# Reshaping a minibinder against Mycobacterium tuberculosis MT0505

The starting design was a 72-residue helical minibinder whose third helix lay across the strands of MT0505, an uncharacterized protein from Mycobacterium tuberculosis. All structures and binding effects described here were computed, and none has been tested experimentally.

Target sequence: MTSSLPTVQRVIQNALEVSQLKYSQHPRPGGAPPALIVELPGERKLKINTILSVGEHSVRVEAFVCRKPDENREDVYRFLLRRNRRLYGVAYTLDNVGDIYLVGQMALSAVDADEVDRVLGQVLEVVDSDFNALLELGFRSSIQREWQWRLSRGESLQNLQAFAHLRPTTMQSAQRDEKELGG

Starting design: MKIDFDEEFKNPEEAKEFLRKILKKLKKSKFKNLREFAKEILKEMKNEPSFWDGDFRFYMKILKELYEIEEK

In silico complex, binder last:
Amino acid sequence: MTSSLPTVQRVIQNALEVSQLKYSQHPRPGGAPPALIVELPGERKLKINTILSVGEHSVRVEAFVCRKPDENREDVYRFLLRRNRRLYGVAYTLDNVGDIYLVGQMALSAVDADEVDRVLGQVLEVVDSDFNALLELGFRSSIQREWQWRLSRGESLQNLQAFAHLRPTTMQSAQRDEKELGG
Amino acid sequence: MKIDFDEEFKNPEEAKEFLRKILKKLKKSKFKNLREFAKEILKEMKNEPSFWDGDFRFYMKILKELYEIEEK
């Protein structure tokens, strides 16, 4: 027995509300049920944006991980492929511009509160646990530039603490700044 | 409305300001869901000292694909 698309949509929305997950509804073309953007709360990636879309054959799950890597793409993609071996019903993939997503599908007949919770729990665990490693592999230079920029301006360093080992040698920057201020 | 997705930024604050300007325009959209979407992201940006290009691409993709806002 295949549940109607509005019924499946209602089951998902109820499950999100019972789990006290923040979400928003977004209209889709063609009379499809609204896309649901769910905010999964991580510790390393504080907000994991996840789209749930009810379609004719399945509910599609798409969690944004990070933008197209700047560098070390072979290492990043090797990490993703090796990680995929241990995932259930979801996989890392690239979208059409190279941004990294964790994507999966739920059969319409499998959708209930427990399955929604299971899938979103896996998305949260996987993305949050892998996030800092992926950033270090694919964005090392950007992280180093961010350290330099924040140090030079006296900005907060809190969001960089996971990358403390990438902090630049401060002696040369401090010496230059001291001379300019002293001058 | 047209959005230049190819805009290059020198630092995180320029990227945040660019997104902020776009979202402020979208707060005046006739579409309720788009107004609420824009308001929530602006609230997030005000309170989050995060890495500037975290979810910027996601928000631009949503604007392009779900709300059919054409890019420049």

Binder Phe58 and Ile62 covered a hydrophobic patch around target Ile37 and Ile51. Nearby, binder Asp55, Arg57 and Lys61 formed salt bridges to target Lys45, Asp99 and Asp95, respectively. From the second helix, binder Phe37 leaned on target His26.

## Round 1: Pro49Phe

Pro49, in the binder loop before the third helix, grazed target Arg150. With phenylalanine there, the predicted interaction was preserved. The ring met target Leu46 and Lys47, but contacts elsewhere were traded, and proline stayed.

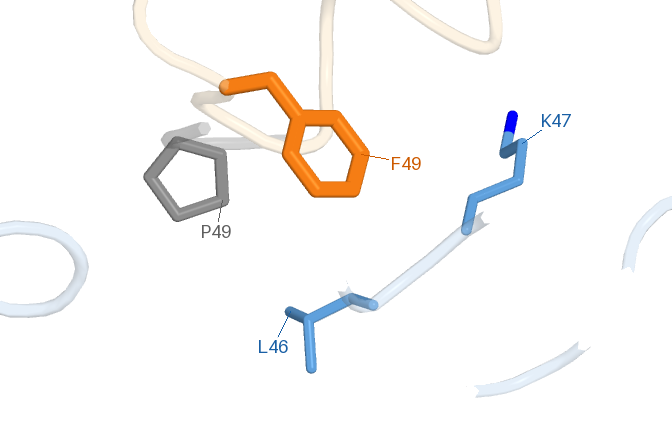
Pro49Phe near target Leu46 and Lys47, with the old binder overlaid on the new pose (old side chain gray, new orange, target blue). The close-ups each come from a single predicted structure, whose polar contacts are dashed; the text counts only contacts that most of the models share.

## Round 2: Phe58Tyr

Binder Phe58 sat against target Ile37, Asn49, Ile51 and Phe64. The tyrosine variant's estimated affinity was close to the working design's, and it was not adopted. Its ring kept all these partners but Ile37, suggesting room for a hydroxyl but no reward.

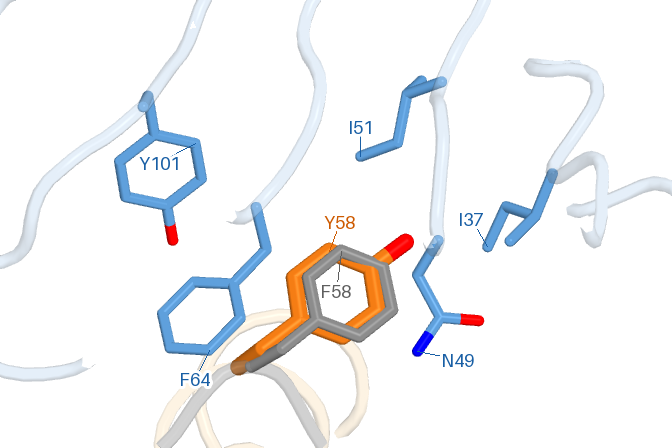
Phe58Tyr among target Ile37, Asn49, Ile51 and Phe64.

## Round 3: Arg57Trp and Tyr67Phe

Binder Arg57 lay along target Phe64 and Arg67 while pairing with Asp99, and binder Tyr67 hydrogen-bonded to target His26. The double variant was predicted to bind far worse and could not be placed reliably. Both changes removed polar interactions, so either could be responsible.

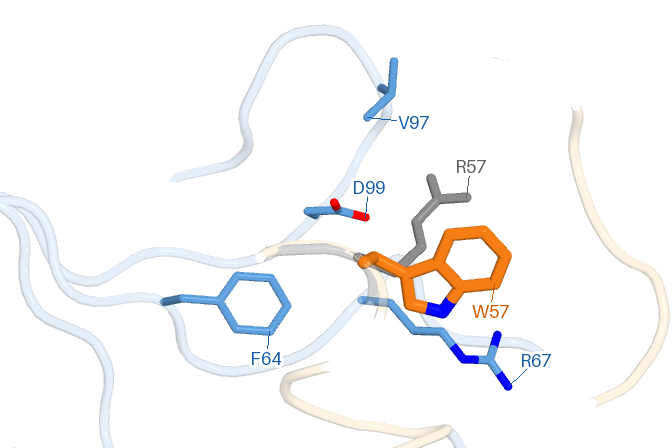
Arg57Trp with target Phe64, Arg67, Val97 and Asp99.

## Round 4: Phe37Arg

Binder Phe37 rested on target His26. In silico, arginine looked like an upgrade, and it entered the working design. It hydrogen-bonded to target Ser24 and the Gln25 backbone, while binder Glu65 picked up target His26. This strand probably suits a long hydrogen-bond donor better than a nonpolar ring.

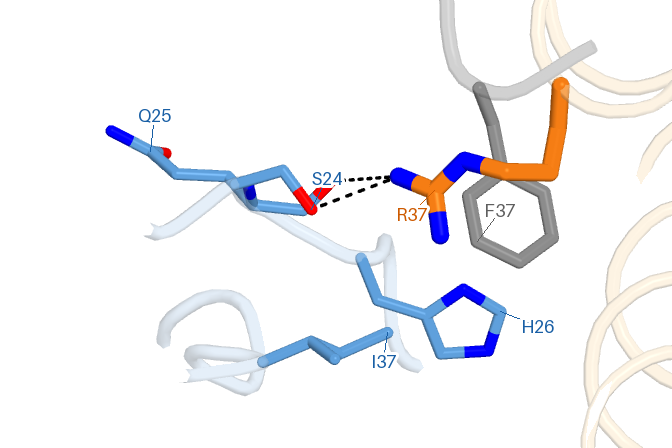
Phe37Arg beside target Ser24, Gln25 and His26.

## Round 5: Pro49Asp and Trp52Tyr

In the binder loop, Pro49 now had no steady partner, and Trp52 only brushed target Glu146. Together the changes strengthened the modelled interaction, and both were kept.

Binder Asp49 made a backbone hydrogen bond to target Arg150. Binder Tyr52 settled among target Leu135, Ser142, Ile143, Glu146, Leu160 and Phe163, bonding through its backbone to target Arg67 and Glu146 and through its hydroxyl to the target Asn159 backbone. Seating the loop against the target's helices probably helped, though neither change was tested alone.

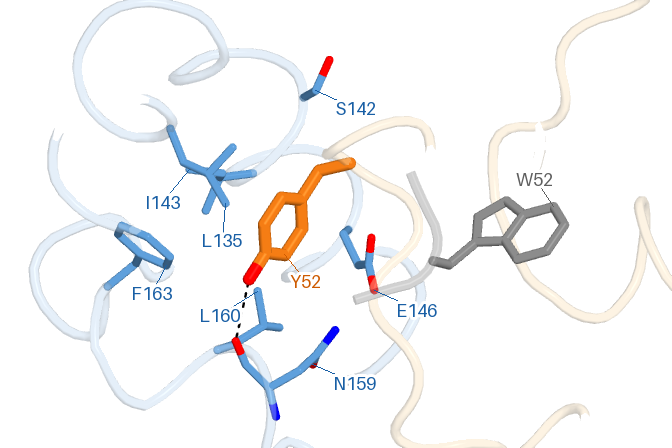
Trp52Tyr among target Leu135, Ile143, Glu146, Asn159 and Phe163, with the old binder overlaid.

## Round 6: Asp49His and Phe58Ala

Binder Asp49 held target Arg150 through its backbone, while binder Phe58 covered the hydrophobic patch. Estimated affinity fell far below the working design's. Histidine kept the backbone bond and added target Lys47, but alanine reached only target Phe64. Uncovering the patch seems the likelier cause, although the changes were not separated.

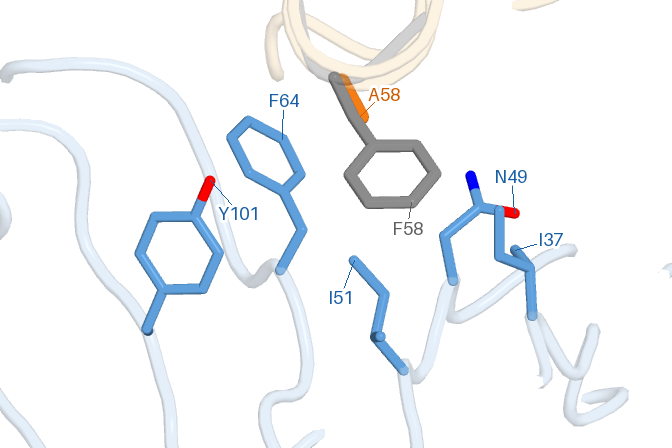
Phe58Ala with target Ile37, Asn49, Ile51 and Phe64.

## Round 7: Phe51Lys and Arg57Ile

The backbone of binder Phe51 bonded to target Glu146, and binder Arg57 paired with target Asp99. According to the prediction, this variant bound far worse, with no trustworthy placement. Losing the arginine was again suspect, but replacing a loop aromatic with a charge might also have mattered.

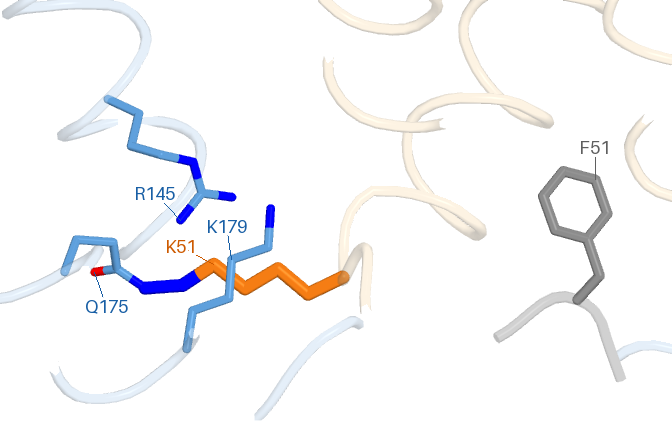
Phe51Lys with target Arg145, Gln175 and Lys179, with the old binder overlaid.

## Round 8: Ile69Val

Ile69, near the end of the binder's third helix, skimmed target Pro27 and Pro29. Computationally, valine looked like a wash, so isoleucine stayed. Valine skimmed the same prolines, suggesting that the extra carbon contributed little.

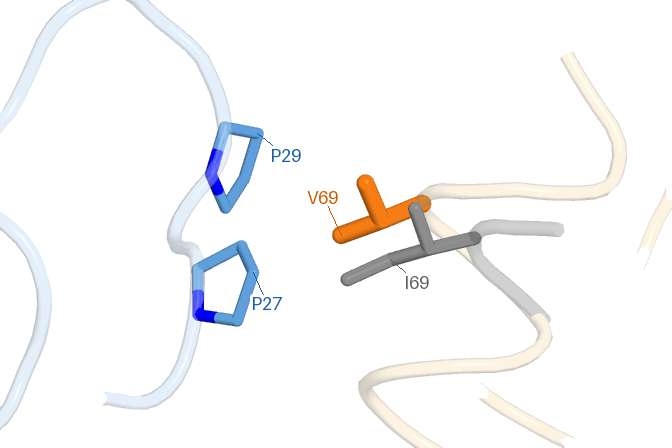
Ile69Val near target Pro27 and Pro29.

## Round 9: Asp49Thr and Ile62Leu

Binder Asp49 bonded to target Arg150, and binder Ile62 touched target His26 and Ile37. The predicted interaction was preserved, and neither change was kept. Both replacements retained those contacts, as might be expected for a backbone bond and a swap between similar hydrophobic residues.

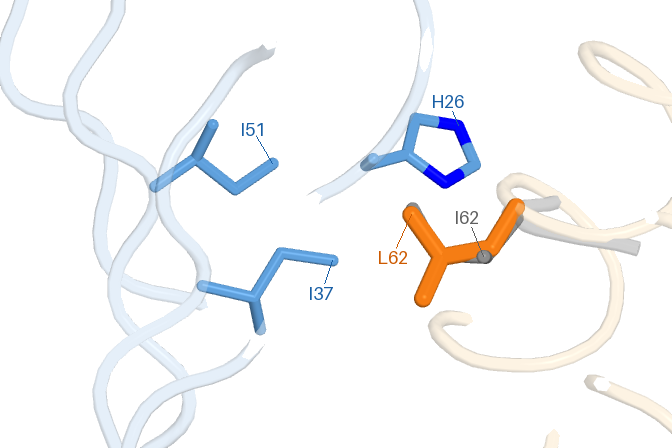
Ile62Leu with target His26, Ile37 and Ile51.

## Round 10: Phe56Tyr

Phe56, early in the binder's third helix, had no persistent target contact. The tyrosine variant's estimated affinity was higher, and it became the working design. Tyrosine only grazed target Arg67, while binder Asp53 gained a salt bridge to target Lys45. The benefit may have been indirect.

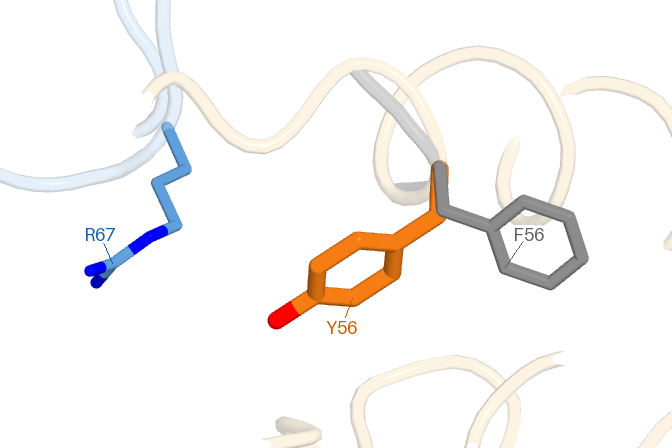
Phe56Tyr beside target Arg67.

## Round 11: Glu48Gln

Glu48, in the binder loop, lightly touched target Arg150, Ser156 and Asn159. Glutamine was predicted to bind no differently and was not retained. It made the same glancing contacts, so the charge appeared unimportant.

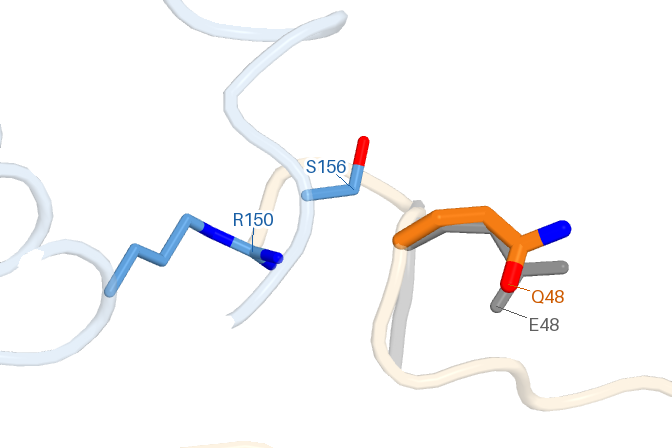
Glu48Gln near target Arg150 and Ser156.

## Round 12: Arg37Phe

Binder Arg37 donated a hydrogen bond to the target Gln25 backbone. In silico, the reversion looked like a downgrade. Phenylalanine lay against target His26 and Ile37 but could not supply that bond, supporting the reading of round 4.

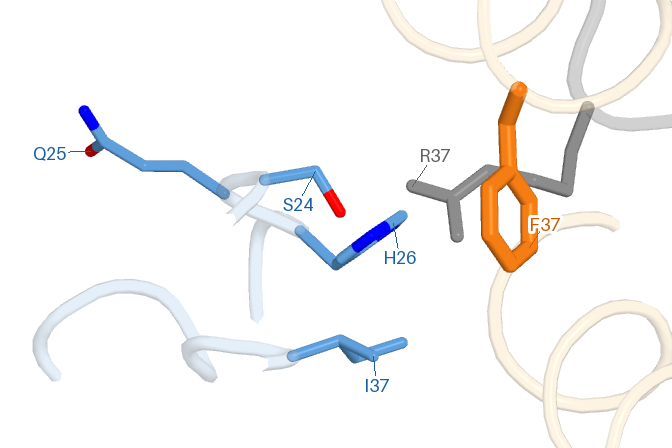
Arg37Phe with target Ser24, Gln25, His26 and Ile37.

## Round 13: Leu66Phe

Leu66, on the binder's third helix, rested against target His26 and Pro27. Phenylalanine weakened the modelled interaction. It kept both partners, but binder Arg37 lost target Gln25 and binder Lys61 lost target Asp95, perhaps because the larger ring disturbed the fit.

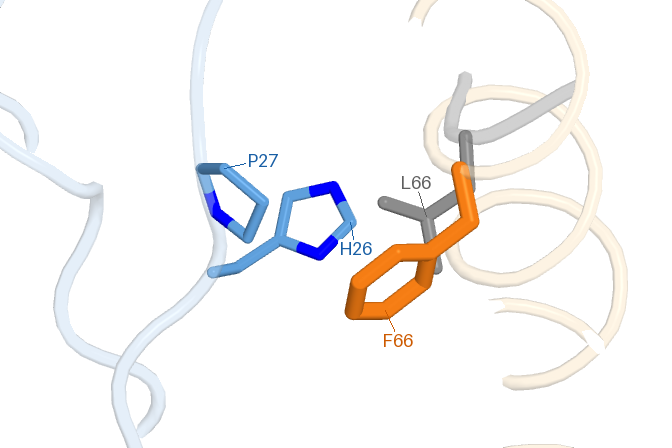
Leu66Phe beside target His26 and Pro27.

## Round 14: Asp53Asn and Ile62Leu

Binder loop residue Asp53 paired with target Lys45, touched Phe131 and Leu135, and bonded backbone to backbone with Arg67. Binder Ile62 met target His26 and Ile37. Estimated affinity stayed close to that of the working design, which was retained. Of these contacts only the salt bridge disappeared, suggesting it was dispensable.

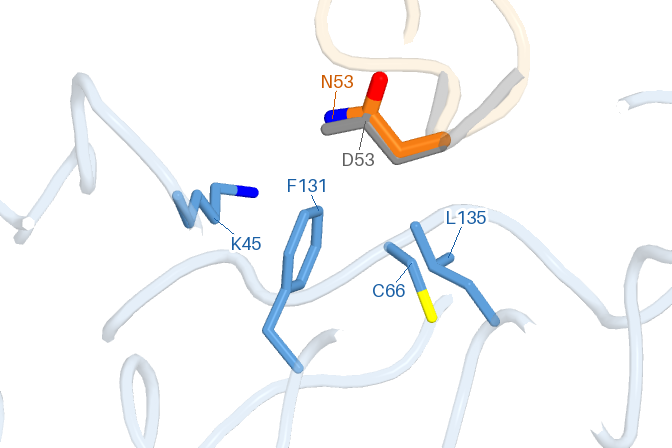
Asp53Asn with target Lys45, Cys66, Phe131 and Leu135.

## Round 15: Tyr52Ile

Binder Tyr52 occupied the pocket among the target's helices. Isoleucine was predicted to bind about as well, and tyrosine stayed. Isoleucine lost target Asn159, Leu160 and Phe163 but gained Phe139 and kept both of its own backbone bonds. Apparently neither ring nor hydroxyl was essential.

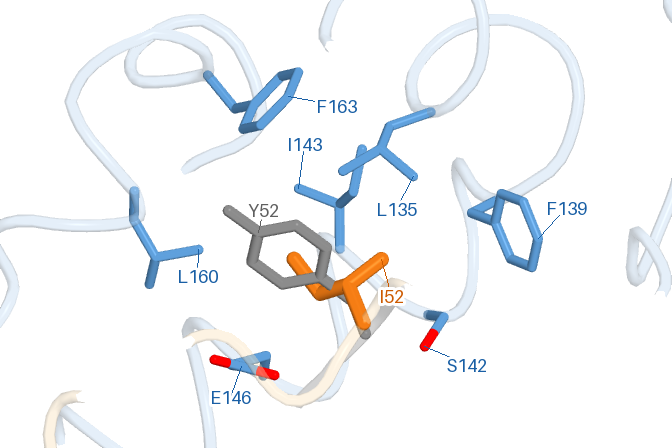
Tyr52Ile among target Leu135, Phe139, Ile143, Leu160 and Phe163.

## Round 16: Gly54Gln

Gly54, at the end of the binder loop, made only faint contact with target Phe64 and Arg67. Glutamine looked like a downgrade in the model. It reached target Cys66, Arg67, Phe131 and Leu135, but the binder shifted and lost contacts with target Trp149 and Gln25. The side chain probably fitted only at the expense of the overall seating.

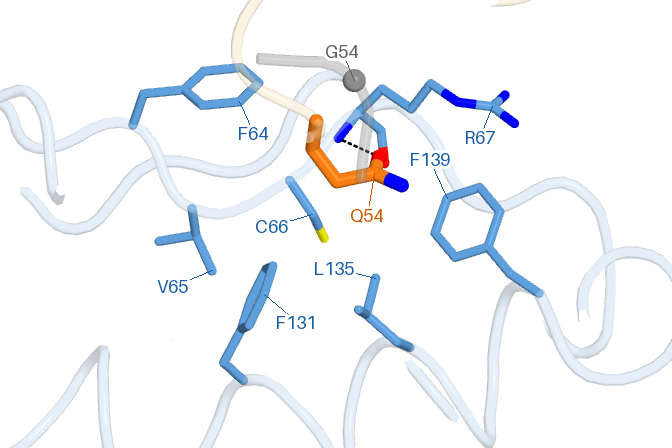
Gly54Gln with target Cys66, Arg67, Phe131 and Leu135.

## Round 17: Lys43Glu and Asp53Thr

Lys43, on the binder's second helix, had no regular target partner, whereas binder Asp53 engaged target Lys45, Arg67, Phe131 and Leu135. The predicted interaction was weakened. Glutamate found no partner either, and threonine lost target Lys45 and Leu135. Since asparagine had managed without the salt bridge, threonine's branched shape or the charge reversal at binder position 43 seems a likelier cause.

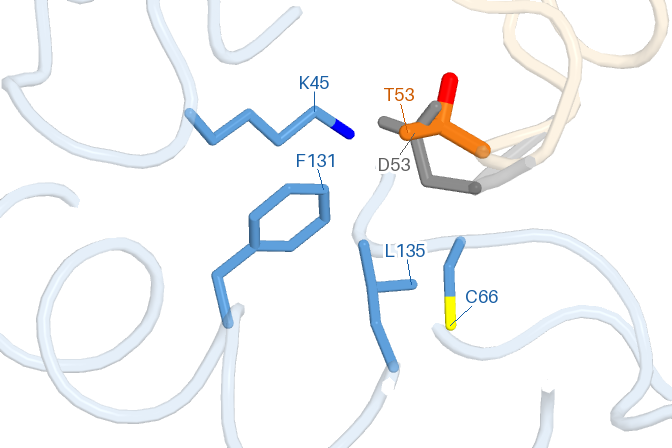
Asp53Thr with target Lys45, Cys66, Phe131 and Leu135.

## Round 18: Asn11Thr and Asn47Lys

Both binder loop asparagines touched target Trp149, and binder Asn47 also bonded to target Glu155 and Arg150. Estimated affinity was close to the working design's, and neither change was adopted. Threonine kept its contact, while lysine retained only the backbone bond to target Arg150, suggesting the lost contacts mattered little.

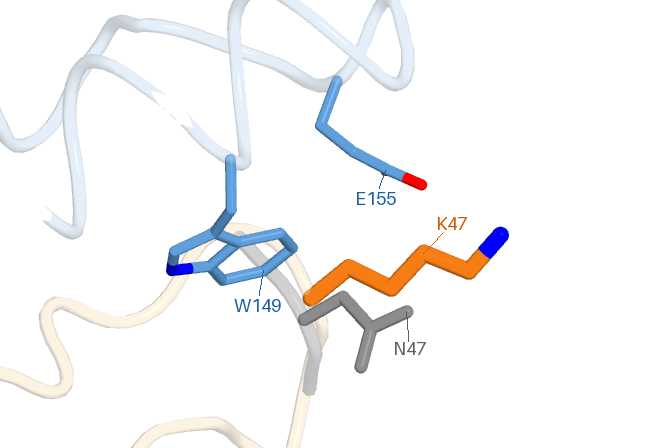
Asn47Lys near target Trp149 and Glu155.

## The resulting design

The best design came from round 10. It carried Phe37Arg, Pro49Asp, Trp52Tyr and Phe56Tyr, and was predicted to bind far better than the start, with a confidently modelled interface.

Final sequence: MKIDFDEEFKNPEEAKEFLRKILKKLKKSKFKNLRERAKEILKEMKNEDSFYDGDYRFYMKILKELYEIEEK

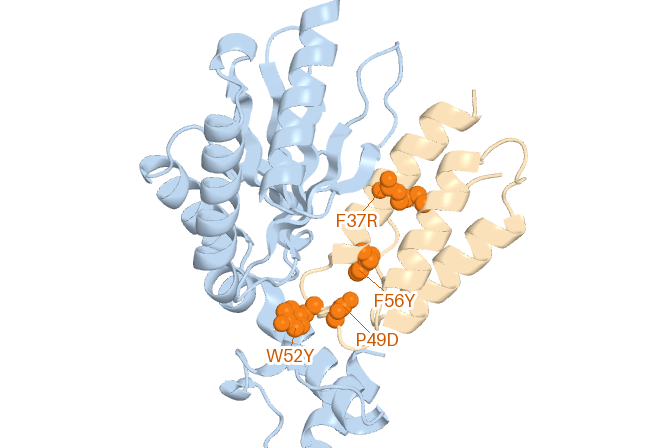
The final complex, with the target pale blue, the binder pale orange and the changed side chains as orange spheres.

## What MT0505 wants from a binder

The predictions favor a helix covering the target's hydrophobic strand surface, with an aromatic ring at binder position 58 and isoleucine or leucine at 62. They prefer arginine to phenylalanine at binder position 37, facing the target Gln25 backbone, and tyrosine to phenylalanine at 56. Binder Arg57, opposite target Asp99, looks worth keeping, although it was only replaced in paired changes.

They also favor a binder loop that makes backbone hydrogen bonds to target Arg67, Glu146 and Arg150 and places tyrosine or isoleucine at position 52 among the target's helices. Binder positions 47 to 49 appeared tolerant, and 53 accepted aspartate or asparagine.

The models argue against glutamine at binder position 54 and phenylalanine at 66, where added bulk came with lost contacts elsewhere. Paired changes also counsel against shrinking binder Phe58 to alanine and, less clearly, against Phe51Lys, Lys43Glu and Asp53Thr.